# Fitting a nanobody to a cupin's strands and loops

Covering an exposed hydrophobic side chain can favor binding, but covering a charge or a backbone amide costs energy unless a partner replaces the displaced water. The site on this target, a quercetin dioxygenase-like cupin family protein from Actinomycetes, mixed all three along its strands, loops and a short helical stretch.

Target sequence: MAVVRATAEPVEMHGFRFTPLASPSRGTTTLAMWTVTAPPGASSPRHSMTEEEVLLVQRGRVVAHVGDASWELAAGDGVVVPPGEEFLLDNPFDEPADLLACTTAGMRARVGGAEITPPWAL

Starting nanobody: QVQLQESGGGLVQAGGSLRLSCAASGRTFSIKAIGWFRQAPGKEREFVATVFLKIPMEVYADFVKGRFTLSRDNAKNMVYLQMNSLKPEDTAVYYCGAANKNLWLNREEEFDYWGQGTQVTVSS

Backbone model:
Amino acid sequence: MAVVRATAEPVEMHGFRFTPLASPSRGTTTLAMWTVTAPPGASSPRHSMTEEEVLLVQRGRVVAHVGDASWELAAGDGVVVPPGEEFLLDNPFDEPADLLACTTAGMRARVGGAEITPPWAL
Amino acid sequence: QVQLQESGGGLVQAGGSLRLSCAASGRTFSIKAIGWFRQAPGKEREFVATVFLKIPMEVYADFVKGRFTLSRDNAKNMVYLQMNSLKPEDTAVYYCGAANKNLWLNREEEFDYWGQGTQVTVSS
């Protein structure tokens, strides 16, 4: 059992802000969760994950690009990104968006022939 | 102005190890990451690995496959690339680069400063 406090420092990466919530270093064994703030005009690089990722829009709107398909998501909507699937998150709108993200602990990301272990999931 | 100096290159037999060092000096407080690239004769500069200095995050090229490990000594403004299980195809000039921005930092154009390079030669 662990209590998760809203005291984690955010990590800023390519314009997005990532804030750890519940992860192994914060008391989980199986899950990792964080929030994402996507400012207007922010776009992630195209990447894939070693684990399934679920993103839920809490505020604003985003466009989720999964493989060849794209979906506009508004508050209350979400997307499930399968392991190995190419993903890009985009906020082409004029207001910020906030999302909740969840994945399996131990997840790694892959970008352009490189592997990354995101610190917000550790 | 940031100056970077690589060291630790040399000749090693296949299967051997080398540790490269990147020393940063000058106005280093703005530097967010140090990356390693390599260039073999007749090839383009190729990404190897990047370590972030203020975020606990490292990026490795797929070909590394756990053979190379980054470490850092922030007090000395040093970054190290430990290279194990070296292969002849690892033969190249290795460069360190520094970036003052928070990007994924696995592409040459994302880096702002470069060292002179250090030669690594792996004999078969």

Every structure and outcome here came from computational prediction, with no assay behind it. Numbering is sequential along each chain and follows no antibody scheme. Residues belong to the binder unless assigned to the target. Each variant was made from, and compared with, the best design so far.

## The CDR2 and CDR3 contact patches

Probably, Met57 to Leu, Glu58 to Gln and Asn106 to Ser left the binder holding the target less tightly. In CDR2, Met57 had lain against target Met13, Ile116 and Pro119, while Glu58 only grazed the surface. In CDR3, Asn106 had hydrogen-bonded to the backbone of target Val111. Branched leucine may have fitted less well than flexible methionine, but the variant had no reliable pose to inspect.

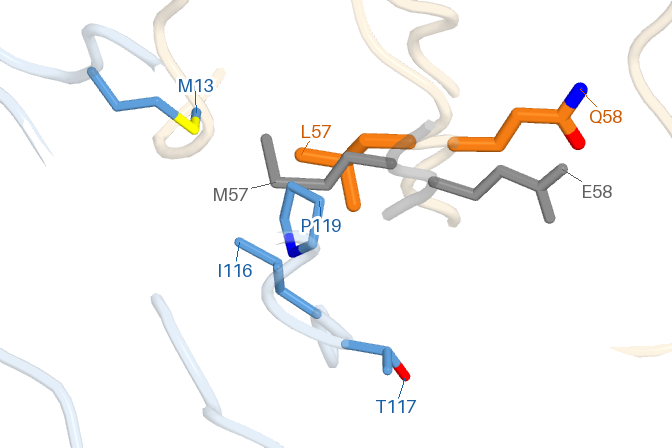
Met57 to Leu and Glu58 to Gln near target Met13, Ile116 and Pro119, with old side chains gray, new ones orange and target residues blue. In every panel, a dashed line is a polar contact in that particular model; a bond that most other predictions lack is treated as absent in the text.

With Phe52 to Tyr, Ile55 to Asn, Trp104 to Tyr and Asn106 to Lys, predicted binding was greatly diminished. Phe52 had touched target Met13, and Ile55 target Val11 and Pro119. Trp104 had nestled among target His14, Pro45, Val111 and Ile116. Adding polar groups to these largely oily contacts may explain why the model could not place the variant confidently.

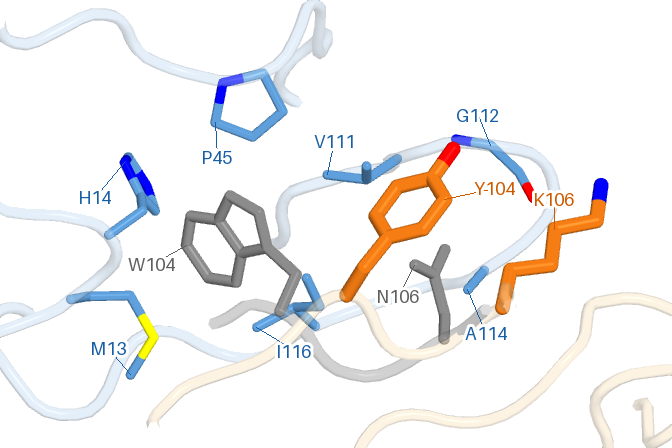
Trp104 to Tyr and Asn106 to Lys, laid onto the earlier pose near target His14, Val111 and Ala114.

The model said that Ile55 to Leu, Val59 to Glu, Trp104 to Ile and Asn106 to Ser severely weakened the interface. Val59 had rested on target Ile116, a poor partner for a carboxylate, and isoleucine lacked tryptophan's broad ring. Either could have contributed, but the docking was too uncertain to tell.

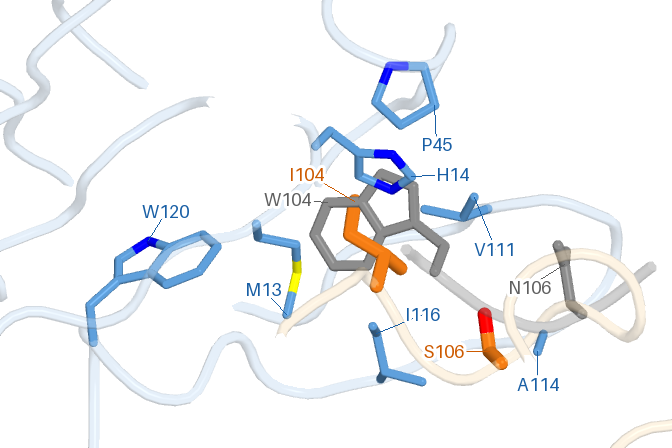
Trp104 to Ile and Asn106 to Ser near target His14, Val111 and Ile116.

Ile55 to Leu, Asn102 to Glu and Asn106 to Arg probably made binding much looser. Asn102 had touched target Met13 and hydrogen-bonded to the backbone of target Glu12 and His14. Glutamate has no side-chain hydrogen-bond donor and would bring like charges together near target Glu12, one possible reason that no dependable pose emerged.

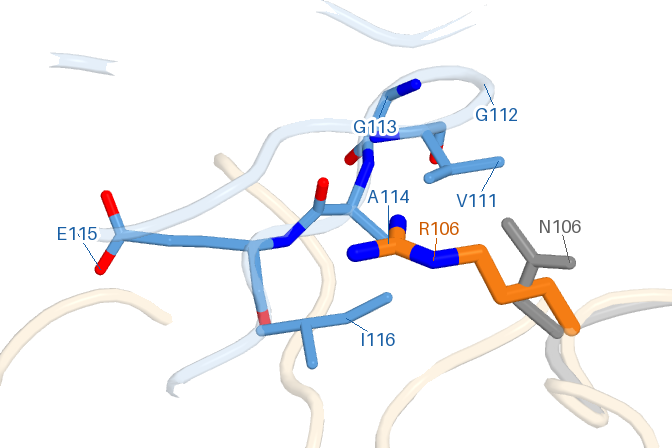
Asn106 to Arg, laid onto the earlier pose near target Val111, Gly112 and Ala114.

## CDR3 around target His14

With Ala99 to Met, Lys101 to Arg and Trp104 to Phe, predicted binding was enhanced. Positions 99 and 101 had no lasting target contact before or after. Phe104 kept tryptophan's packing partners, added target Met13 and hydrogen-bonded to target His14 through its backbone.

Leu105 also settled against target His14 and Pro45, while Phe47 and Asn106 left target Ala114, and Tyr60 lost its backbone bond to target Glu115. The smaller nonpolar ring may have let the loop seat better, though its effect was not isolated. All three edits were carried forward.

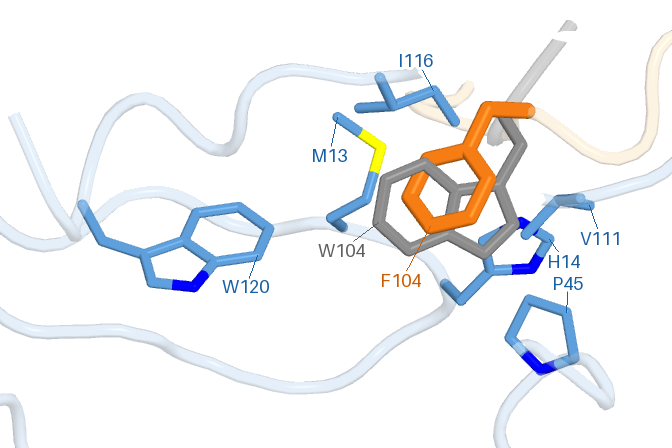
Trp104 to Phe among target Met13, His14, Pro45, Val111 and Ile116.

The model said that Phe52 to Leu, Arg101 to Lys and Leu103 to Ile sharply weakened the interface. Phe52 had met target Met13, and Leu103 had leaned on target His14. The edits preserved polarity and charge, so shape may have mattered, although no trustworthy pose was available to confirm it.

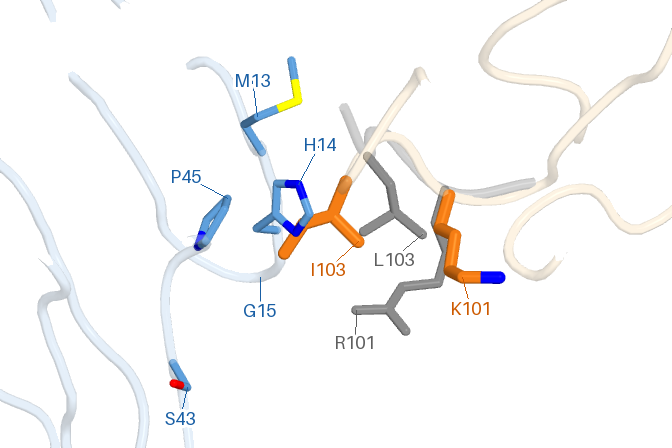
Leu103 to Ile and Arg101 to Lys, laid onto the earlier pose near target Met13, His14 and Pro45.

Probably, Pro56 to Val, Leu103 to Lys and Asn106 to Lys left the binder far less tightly attached. Pro56 had sat against target Pro119, and replacing it could have loosened CDR2. The lysines put charges where Leu103 had met target His14 and Asn106 the target backbone. The variant's placement was uncertain.

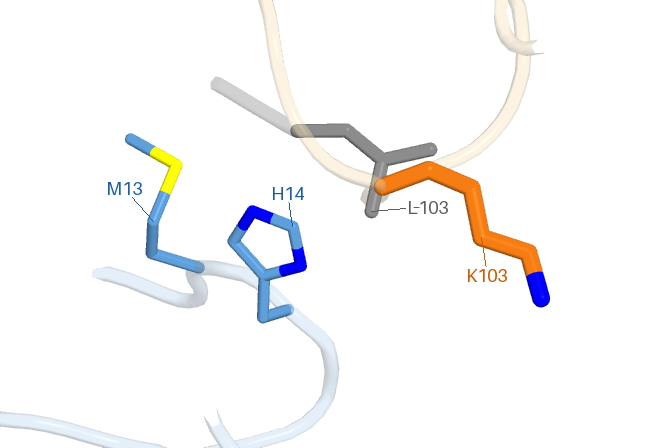
Leu103 to Lys, laid onto the earlier pose near target Met13 and His14.

With Asn102 to Ala, Leu103 to Lys and Phe104 to Tyr, computed binding was greatly diminished. These neighbors had all contacted target His14. Losing an amide while adding a charge and a hydroxyl plausibly disrupted that cluster, and no convincing complex formed in the model.

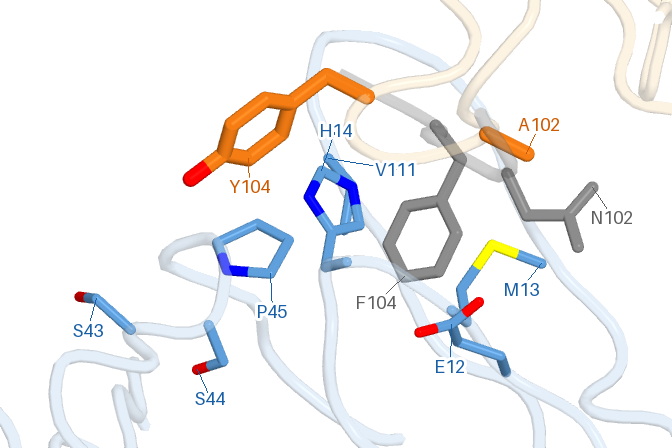
Phe104 to Tyr and Asn102 to Ala, laid onto the earlier pose near target Glu12, His14 and Pro45.

## The flank of CDR3

The model said that Glu110 to Asp strengthened the interface. Glutamate had only brushed target His14, and the shorter aspartate, with the same charge, made no persistent contact. The contacts did not explain the gain. The edit was carried forward.

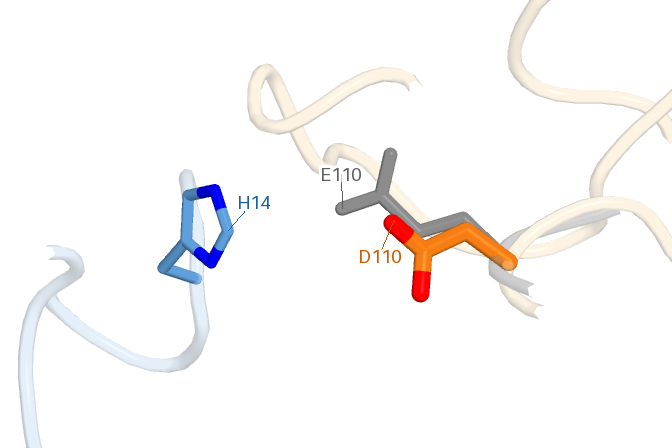
Glu110 to Asp near target His14.

Asn106 to Gly probably left the binder holding the target about as tightly. Asn106 had by then lost its steady contacts, which may be why it was dispensable, and glycine just skimmed target Gly112. Ile55 reached target Met13, Phe104 traded target Met13 for Ala114, and framework Asp62 lost its hold on target Gly113. The edit was not kept.

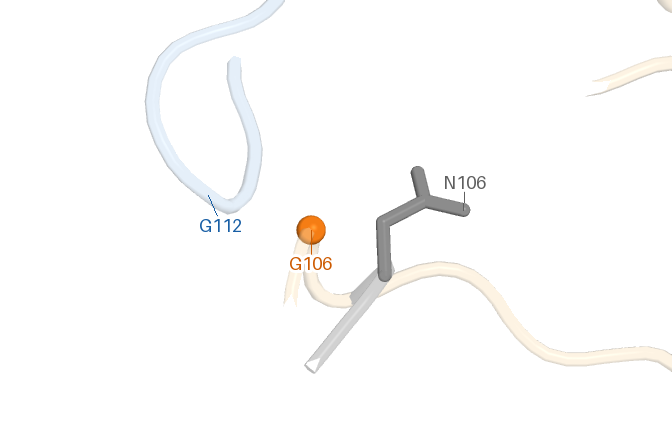
Asn106 to Gly near target Gly112.

With Phe111 to Tyr, predicted binding was diminished. Neither ring stayed in touch with the target, so the contacts offered no explanation. The added hydroxyl may have acted within the nanobody itself.

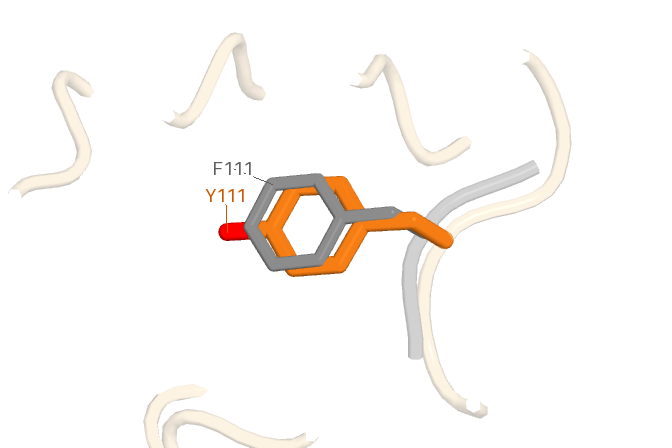
Phe111 to Tyr, with no target residue close enough to draw.

## CDR2, CDR1 and their neighbors

The model said that Ile55 to Phe, Val59 to Phe, Leu103 to Met and Leu105 to Val badly weakened the interface. Larger rings could have crowded target Val11, Pro119 and Ile116, while the leucine edits reshaped the surface facing target His14 and Pro45. With no reliable pose, the cause stayed open.

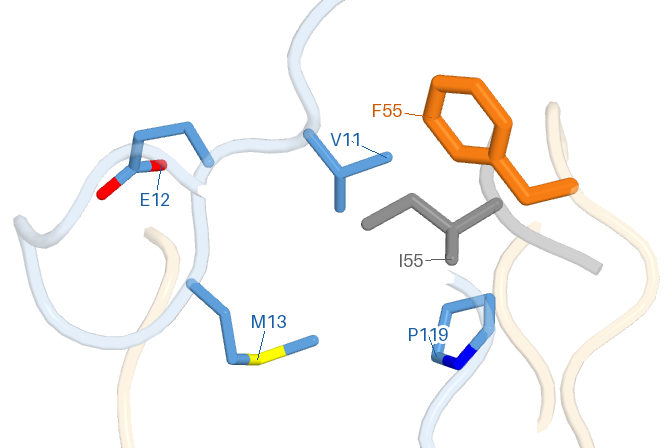
Ile55 to Phe, laid onto the earlier pose near target Val11, Met13 and Pro119.

Probably, Phe29 to Ser and Ala33 to Ser in CDR1, together with Asn106 to Gly, left binding about as tight. None of these positions held a steady target contact before or after. Phe104 gained target Ala114 but stopped packing against target Met13 and His14, and Asp62 no longer pressed on target Gly113. The best design so far stayed unchanged.

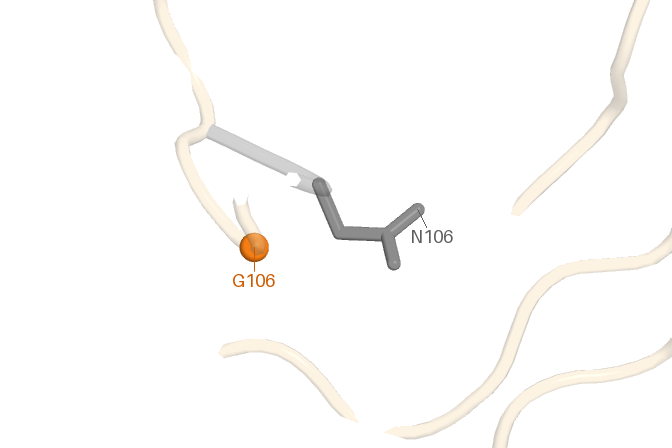
Asn106 to Gly, with no target residue near enough to show.

With Met57 to Asp alone, predicted binding was greatly diminished, and the model found no secure pose. Methionine had bridged target Met13, Ile116 and Pro119. A short, charged side chain would likely lose that packing and pay to shed water against nonpolar neighbors.

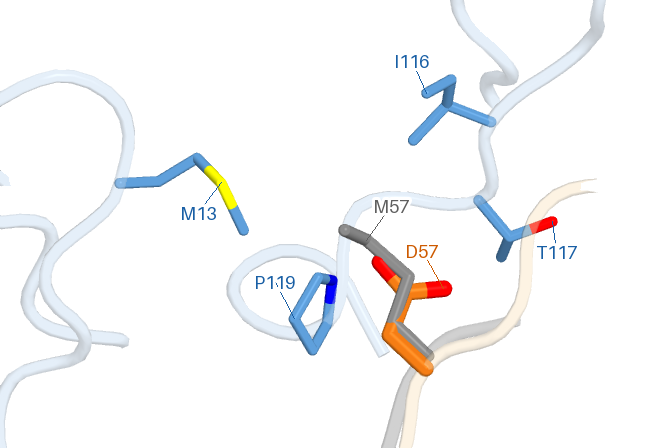
Met57 to Asp, laid onto the earlier pose near target Met13, Ile116 and Pro119.

The model said that Ile55 to Pro, Pro56 to Met and Asn102 to Gly strongly weakened the interface. Shifting the proline could have bent CDR2 away from target Val11 and Pro119, while glycine removed the amide that had bonded to the backbone of target Glu12. The docking was too doubtful to separate these possibilities.

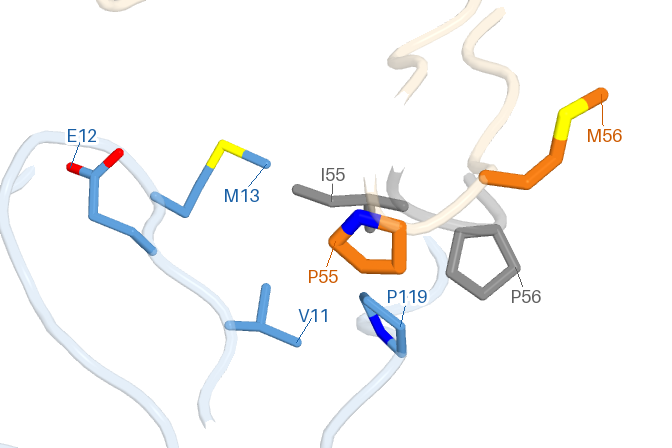
Ile55 to Pro and Pro56 to Met, laid onto the earlier pose near target Val11 and Pro119.

Ile31 to Thr, Ala33 to Ser, Asn106 to Gly and Phe111 to Tyr probably tightened binding. None of these positions held a lasting target contact, but Lys32, between the CDR1 edits, formed a salt bridge with target Glu12, and Phe104 reached target Trp120. Met57 left target Ile116, and Leu105 left target His14 and Pro45.

The benefit was presumably indirect and dependent on context, since Tyr111 alone had fared worse. Thr31 was the only edit not tried before, but it was never tested alone. All four were kept.

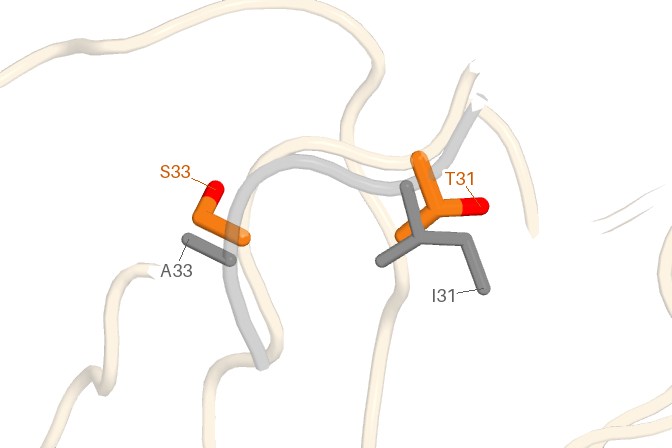
Ile31 to Thr and Ala33 to Ser, with no target residue close enough to draw.

## What the target wants from a binder

That variant was the best overall, with a confidently modelled interface and much stronger predicted binding than the start. It carried Thr31, Ser33, Met99, Arg101, Phe104, Gly106, Asp110 and Tyr111.

Final nanobody: QVQLQESGGGLVQAGGSLRLSCAASGRTFSTKSIGWFRQAPGKEREFVATVFLKIPMEVYADFVKGRFTLSRDNAKNMVYLQMNSLKPEDTAVYYCGAMNRNLFLGREEDYDYWGQGTQVTVSS

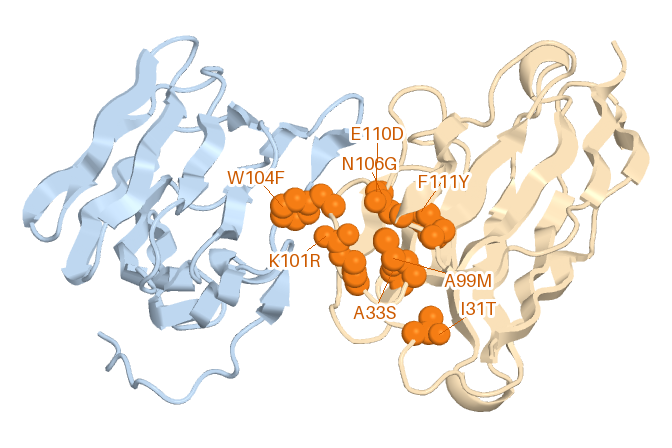
The final complex, with the target pale blue, the binder pale orange and side chains that differ from the start as orange spheres.

The predictions favored a nonpolar CDR2 face, with Phe52, Ile55, Pro56, Met57 and Val59 covering target Val11, Met13, Ile116 and Pro119. In CDR3, they favored the amide of Asn102 against the target backbone, leucines at 103 and 105, and a nonpolar ring at 104 among target Met13, His14, Val111, Ile116 and Trp120. Charges paired at the edges, Lys32 with target Glu12 and Asp62 with target Arg110.

The clearest thing to avoid was an acidic side chain at 57. Variants that added polarity to the hydrophobic contacts, reshaped several at once or replaced Asn102 also fared poorly, although those edits came in groups. Positions with little target contact offered more room for change, but their predicted effects went both ways and needed checking in each combination.